# Minibinder design against a Leisingera DUF4265 domain-containing protein

Target sequence: MEKATIELDQDDWHSHSTESVWLSEVSAGKYRVENIPFFARGLSFRDIVSVREIDGQLVITKRLRSAKGSTYRIIPAKGGSKNVLNQFLTALNEAGCAYEHGDFGFDLYALNVPAGVDVHKVYALLEDGEQSKVWDFEEGDCSHDI

Starting binder: MKRRFSNWKEAVRLFFRLAEEQGIDVEDALEKGLITRYYSPPNGSLPEDVDMMYQFELENGRKVLLLEHRDGTYTVEEE

A model of the two together, with the target as the first chain:
């Protein structure tokens, strides 16, 4: 298991210039992403990437192959009910998604929608949470076949 | 237990071994998002010298932690 850096677009909605993810080497020069990216665009869990070593650190250079999954970000509404949030997160799990939680001065959930999961059903659940004032969300990557 | 490492690979190997010793399939845990990541300490619950924390929860409510320190070292601990 390696740790690698993703360089982020500094003009995005967040103030982060980098994020770290875990990689497993699958063959020489090819690595599989082992975390759900919080901020990176066009990258999802289990995607295959290339890297370059800079100053003793691995830096992701490009996506070589998509795992055909998708990534969403979820920001819970400030002052919302934790019970309601958990009900909505549970519905995402039951639809076949996984998520990681981070604290960046605000709560952020990175959602993975695996290739075999109905992404239209998941998107409807994301919209339900937004319309119910439970969260805001955005797409980080959509690589599902429609 | 609590151990400090200067090497990422050694730290993460112990972190995963502790999960496996508890019957946790690491590959499945990664796929299901059962390893929590924190880039900043929630409400100041992490020491100031910690940049990131990874954790998984054991069946009995105990936790295994991997801490990344700002000085470039790592701590693996079991609560």

All structures and effects of edits described here are computed predictions, not measurements.

## Binder helices and the surface around target Trp22

The binder edit p.Glu31Lys, in helix 2, reduces predicted binding. Glu31 only grazes target Phe45, Arg46 and Ala98, and the lysine variant cannot be placed reliably on the target. A positive charge near Arg46 may be unwelcome in this sequence context, but such faint contacts are weak evidence. The starting binder remains the working design.

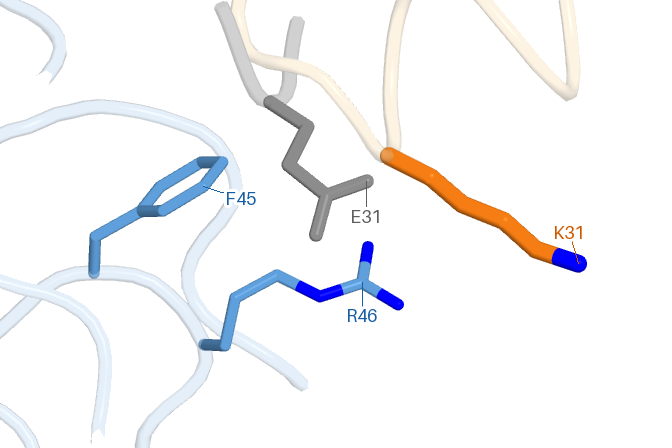
Binder p.Glu31Lys beside target Phe45 and Arg46, with the old side chain gray, the new one orange and target residues blue. Dashes in these pictures mark polar contacts in a single prediction; the text follows the consensus of the predictions, so the two can differ.

With p.Phe16Met in helix 1, predicted binding is essentially unchanged. Phe16 rests against target Met1 and Trp22, whereas methionine reaches only Met1. Elsewhere, binder Val12 gains contact with Trp22 and binder Tyr74 hydrogen-bonds to target Lys3, while a hydrogen bond to the Met1 backbone and a salt bridge to target Arg46 disappear. These shifts may cancel out, and the edit is not kept.

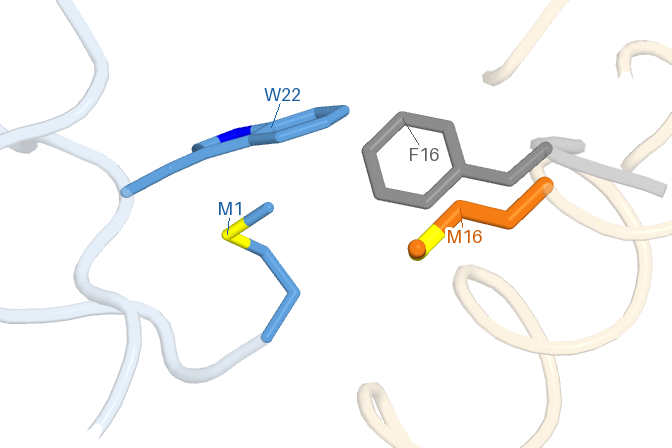
Binder p.Phe16Met with target Met1 and Trp22.

In strand 3, p.Tyr54Arg comes out behind in the prediction. Tyr54 both lies against target Trp22 and hydrogen-bonds to it, and with arginine the binding mode becomes uncertain. A flexible, charged side chain probably substitutes poorly for the phenol ring.

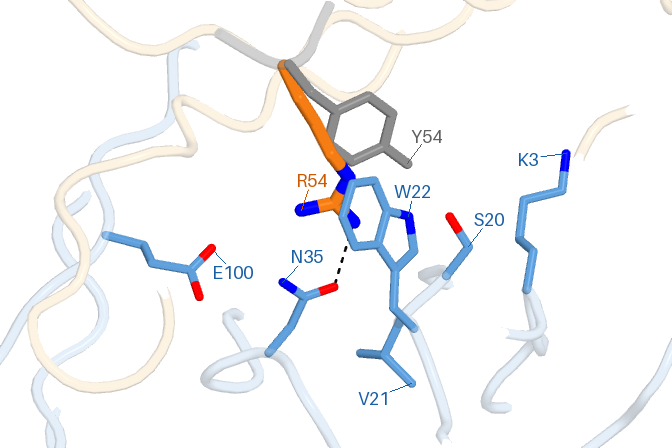
Binder p.Tyr54Arg among target residues including Lys3, Trp22 and Asn35.

## Binder strands and the loop before strand 2

The strand 2 edit p.Tyr39Phe is computed to be about neutral and is not adopted. Phenylalanine preserves the contact with target Phe104, adding one with target His16 and a backbone hydrogen bond to target Asp103. The hydroxyl appears dispensable here.

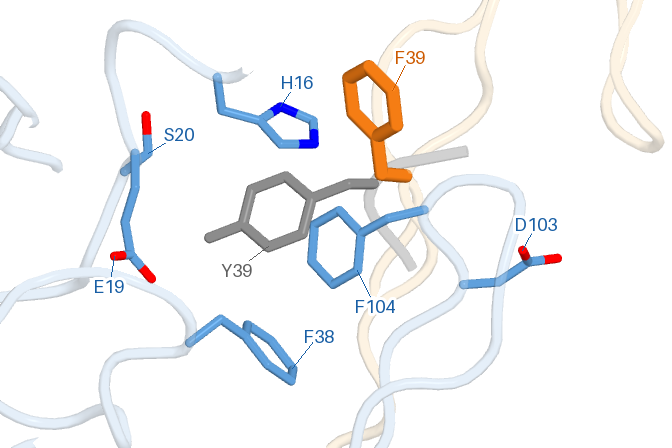
Binder p.Tyr39Phe near target His16, Phe38, Asp103 and Phe104.

Back in strand 3, p.Tyr54Leu makes predicted affinity fall sharply. No dependable complex emerges. Leucine is hydrophobic but offers target Trp22 neither an aromatic face nor a side-chain hydrogen bond, which suggests that hydrophobicity alone is insufficient.

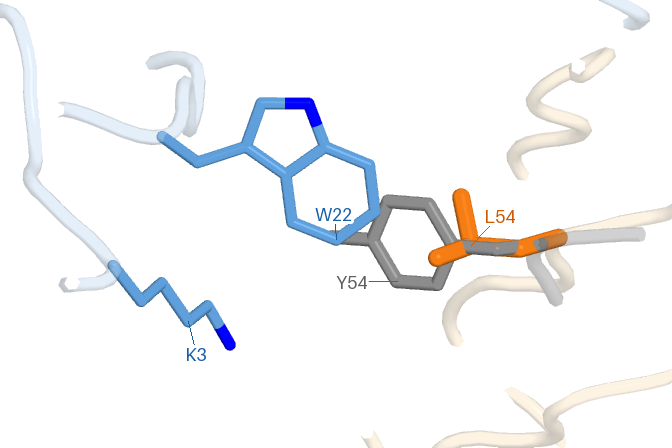
Binder p.Tyr54Leu with target Lys3 and Trp22.

A design combining p.Val12Tyr in helix 1 with the loop edits p.Ile35Leu and p.Arg37Pro is computed to be strongly unfavorable. In the working design, Val12 touches target Met1 and Ile35 touches target Trp22. Arg37 hydrogen-bonds to target Asn35 and the backbones of target Ser20 and Ile36, lies against target Phe38, and forms a salt bridge with target Glu100. Proline cannot supply that polar network, but the variant's placement is unresolved and no single edit can be blamed.

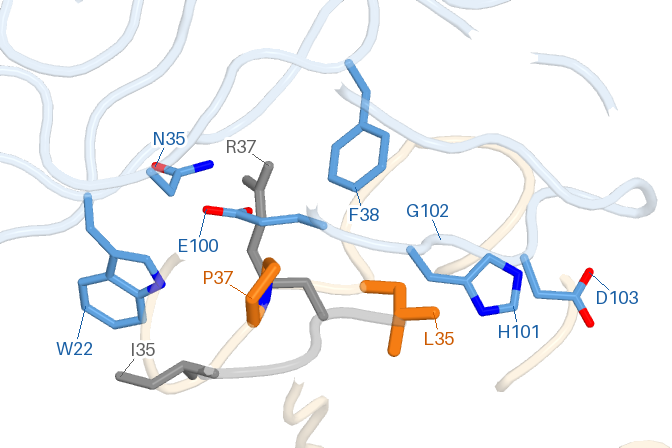
Binder p.Arg37Pro and p.Ile35Leu near target Trp22, Asn35, Phe38 and Glu100.

Together, p.Val12Asp, p.Leu30Asp and p.Lys63Pro greatly reduce predicted binding. Val12 and helix 2's Leu30 originally cover target Met1 and Trp22, respectively, while Lys63 in strand 4 has no lasting target contact. The new contacts are uncertain. Carboxylates against nonpolar surface and a proline within a strand are both plausible costs.

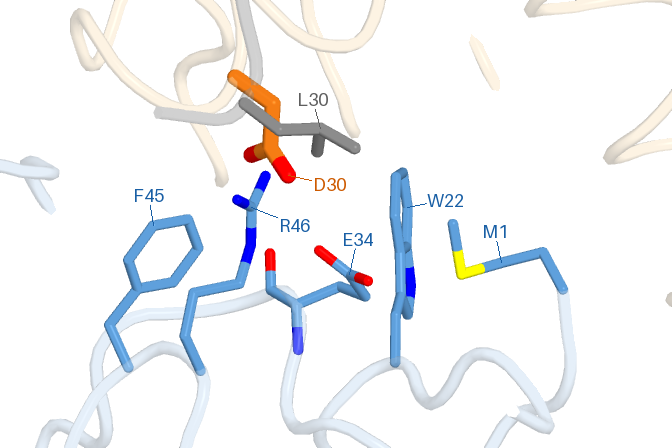
Binder p.Leu30Asp, overlaid on the working design's pose, near target Met1, Trp22 and Glu34.

The loop edits p.Gly33Glu and p.Pro42His, made alongside p.Tyr54Leu, come out far behind in the prediction. Gly33 skims target Ala98, Tyr99 and Glu100, Pro42 makes no consistent contact, and the variant has no well-defined docking. Since p.Tyr54Leu is very costly alone, the design says little about the loop edits.

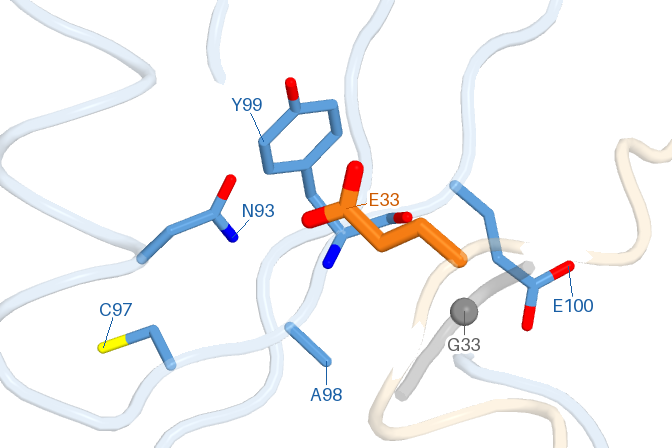
Binder p.Gly33Glu, overlaid on the working design's pose, near target Ala98, Tyr99 and Glu100.

## Around target Trp22 and the target's N-terminus

Predicted affinity under p.Phe15Tyr, in helix 1, falls. Phe15 sits against target Trp22, and the tyrosine variant cannot be positioned with confidence. The added hydroxyl may lack room or a hydrogen-bonding partner.

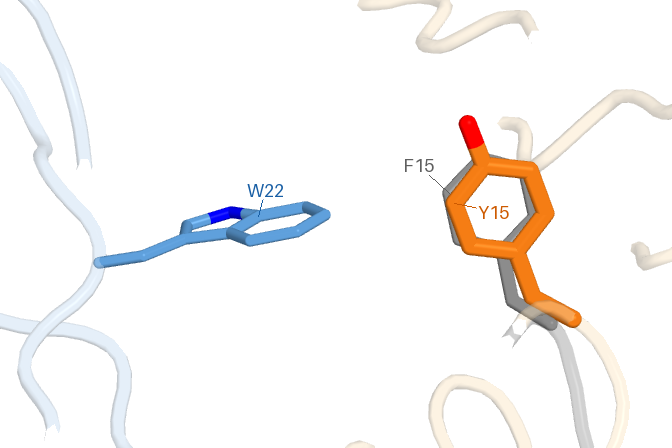
Binder p.Phe15Tyr beside target Trp22.

In strand 4, p.Leu66Asn improves predicted binding and enters the working design. Both side chains only brush target Trp22, so the local contacts do not explain the gain. Elsewhere, binder Thr36 gains a hydrogen bond to the target Tyr99 backbone, and binder Tyr38 meets target His101. Binder Trp8 trades its hydrogen bond to target Met1 for packing, while binder Glu27 loses both a like-charge approach to target Glu34 and a salt bridge to target Arg46.

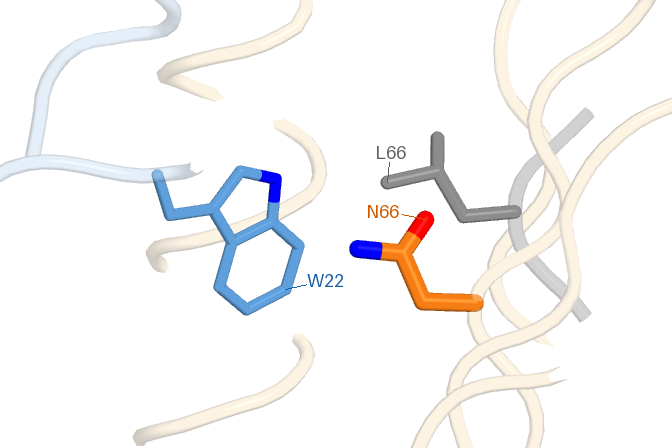
Binder p.Leu66Asn beside target Trp22.

Adding p.Phe16Tyr, p.Leu30Lys and p.Tyr38Phe lowers predicted affinity steeply. Beforehand, Phe16 contacts target Met1 and Trp22, Leu30 lightly touches target Glu34, Phe45 and Arg46, and Tyr38 in strand 2 lies along target His101 and Gly102. No reliable arrangement is found afterward. Extra polarity in the helices could be responsible, though the edits are not separated.

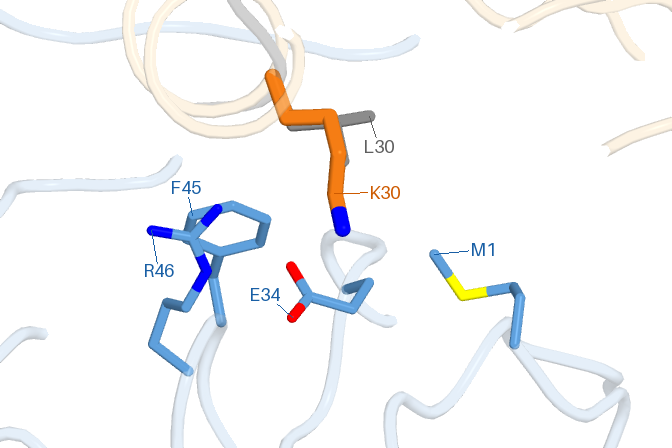
Binder p.Leu30Lys, overlaid on the working design's pose, with target Met1, Glu34, Phe45 and Arg46.

The combination of p.Trp8Phe, p.Glu31Lys and p.Asp51Ser comes out ahead in the prediction, and all three are carried forward. In helix 1, Phe8 keeps tryptophan's contacts with target Met1, Glu2 and Lys3 and also reaches target Trp22, while binder Leu30 gains contact with Met1. Lys31 lies against target Arg46, giving up the salt bridge that Glu31 makes there in the preceding working design. Position 51, in strand 3, has no regular target partner. Better nonpolar packing may outweigh the lost polar contacts, but no edit is isolated, and p.Glu31Lys, unfavorable alone in the starting binder, may merely be tolerated.

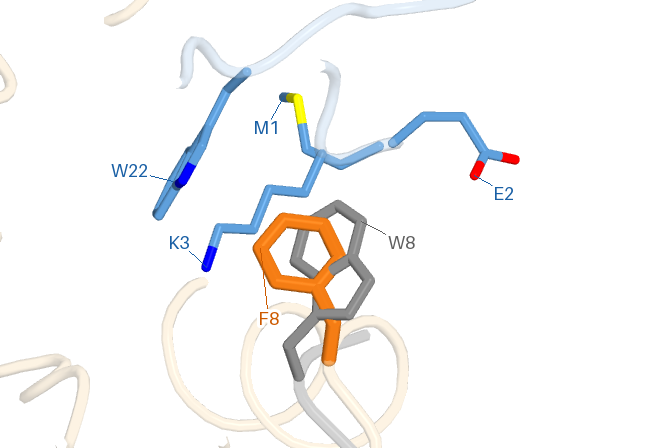
Binder p.Trp8Phe with target Met1, Glu2, Lys3 and Trp22.

## The loops flanking binder strand 2

The single edit p.Arg37Tyr is computed to be highly unfavorable. Arginine's side chain links the backbones of target Ser20 and Ile36 with the carboxylate of target Glu100, whereas the tyrosine variant has no trustworthy placement. This polar site seems to need a positive group that can donate several hydrogen bonds, consistent with the earlier proline-containing design.

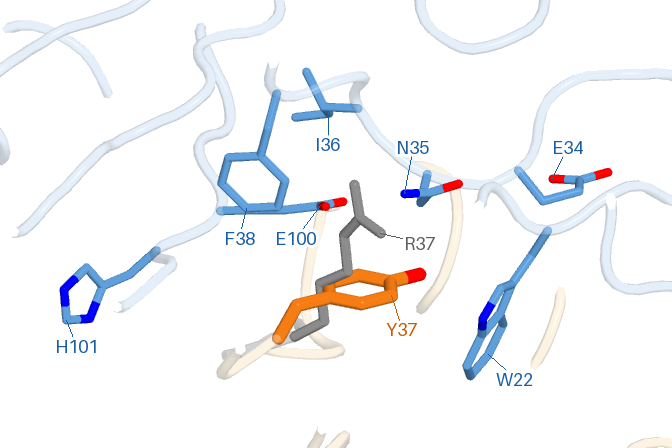
Binder p.Arg37Tyr near target Asn35, Ile36, Phe38 and Glu100.

With the loop edit p.Ser45Lys, predicted affinity rises, and the working design takes on the lysine. Neither residue touches the target consistently, so contacts leave this result unexplained.

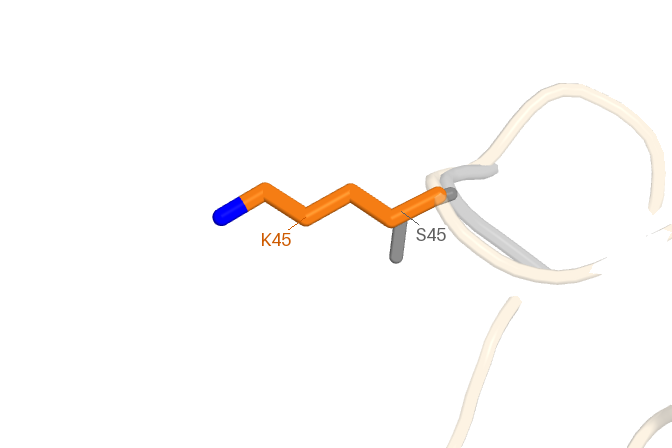
Binder p.Ser45Lys, with no target residue near enough to draw.

Nearby, p.Pro41Ala greatly reduces predicted binding and is set aside. Pro41 rests on target Asp103, while alanine forms a backbone hydrogen bond with Asp103 and touches target Phe104. These contacts do not account for the drop.

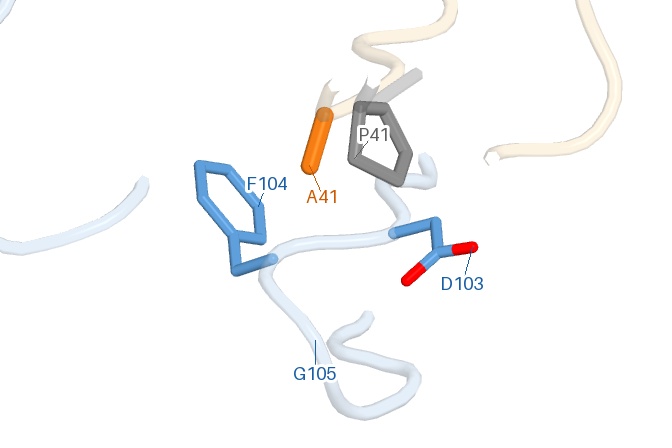
Binder p.Pro41Ala with target Asp103, Phe104 and Gly105.

When p.Pro41Ala is joined by p.Arg13Ala in helix 1 and p.Gln55Pro in strand 3, predicted binding improves, and this becomes the working design. Ala41 makes the same contacts as it does alone, and positions 13 and 55 have no stable target contact before or after. However, binder Tyr39 now meets target Phe38, and target Trp22 gains packing from binder Asn66 and a hydrogen bond from binder Glu68. One or both added edits may adjust how the binder's sheet sits against the target.

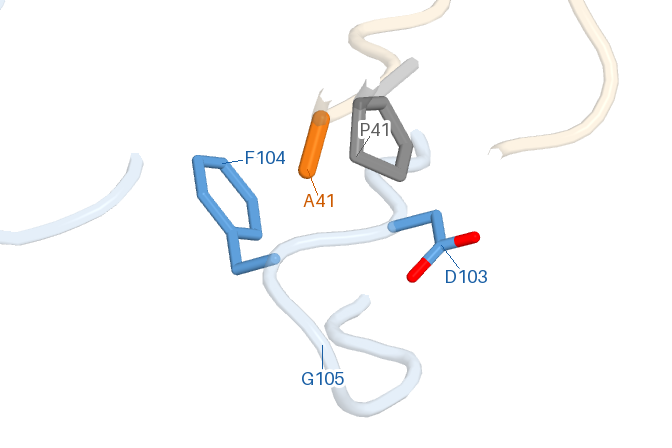
Binder p.Pro41Ala in the three-edit design, with target Asp103, Phe104 and Gly105.

## The binder sheet facing target Phe104, Trp22 and Lys3

A design with p.Lys31His, p.Tyr39Arg and p.Tyr54Met lands far behind in the prediction. His31 has only glancing contact with target Arg46. Arg39 retains backbone hydrogen bonds to target His101 and Asp103 but loses the ring's packing against Asp103 and target Phe104. Met54 still touches target Trp22, without the hydrogen bond, and binder Val12 and Phe15 lose contact with that tryptophan. New contacts, including a salt bridge from binder Lys45 to target Asp107, apparently do not compensate. The result fits the other position 54 variants, although any of the three edits may contribute.

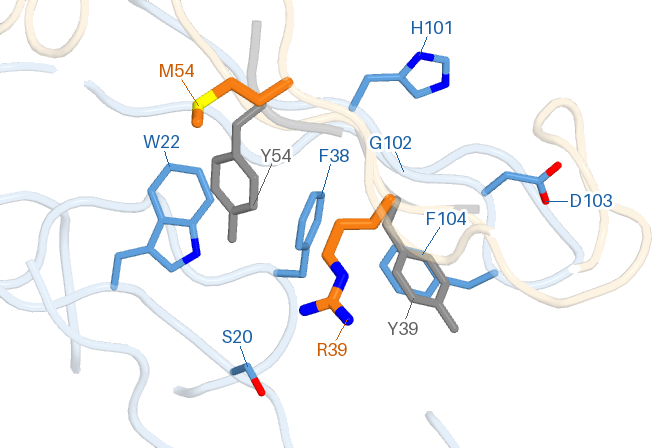
Binder p.Tyr39Arg and p.Tyr54Met near target Trp22, Phe38, His101, Asp103 and Phe104.

In strand 4, p.Glu68Gln causes a large fall in predicted affinity. Glu68 forms a salt bridge with target Lys3 and a hydrogen bond with target Trp22, while glutamine only grazes Lys3. Binder Asn66 also loses its packing against Trp22, though binder Tyr74 gains a hydrogen bond to Lys3. Because the two side chains are similar in size, the negative charge is probably what matters.

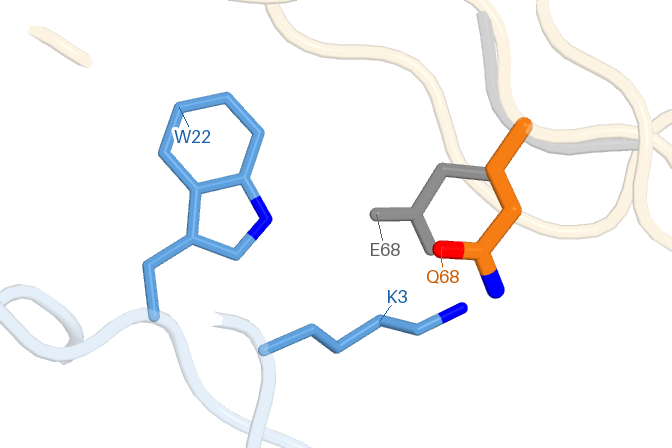
Binder p.Glu68Gln with target Lys3 and Trp22.

## The whole interface

The best design carries p.Trp8Phe, p.Arg13Ala, p.Glu31Lys, p.Pro41Ala, p.Ser45Lys, p.Asp51Ser, p.Gln55Pro and p.Leu66Asn. Its predicted binding is greatly improved over the starting binder, and its interface is modelled with confidence.

Final binder: MKRRFSNFKEAVALFFRLAEEQGIDVEDALKKGLITRYYSAPNGKLPEDVSMMYPFELENGRKVLNLEHRDGTYTVEEE

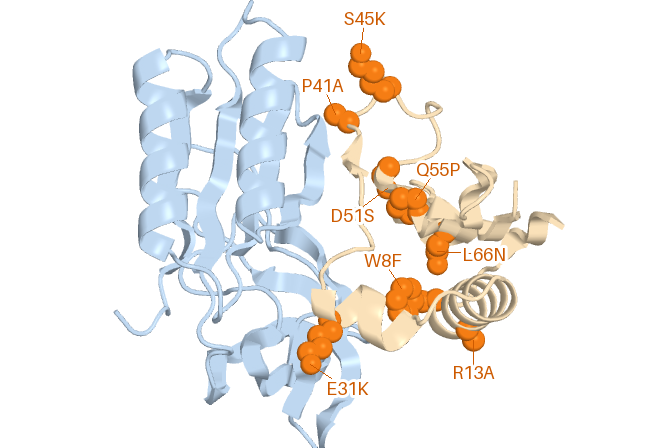
The final complex, with the target pale blue, the binder pale orange and side chains that differ from the start as orange spheres.

The predictions favor a binder that covers target Met1 and Trp22 with nonpolar side chains, here Phe8, Val12, Phe15, Phe16 and Leu30, with methionine tolerated at 16. Around that patch they favor tyrosine at binder position 54 to pack against and hydrogen-bond to Trp22, a carboxylate at 68 to link Trp22 with target Lys3, and asparagine over leucine at 66.

Along target residues 100 to 104, they favor binder Arg37 for its salt bridge and hydrogen bonds, and an aromatic ring at binder position 39 against target Phe104. Binder residues 39 and 41 also pair with the target's backbone there.

The changes to avoid, by these predictions, are replacing binder Arg37 or Tyr54, neutralizing Glu68, and adding a hydroxyl to Phe15. Polar or charged residues at binder positions 12, 16 and 30 also look risky, though they appear only in combinations. Binder Lys31 and Ala41 are each computed to be unfavorable alone, so neither should be copied without its accompanying edits.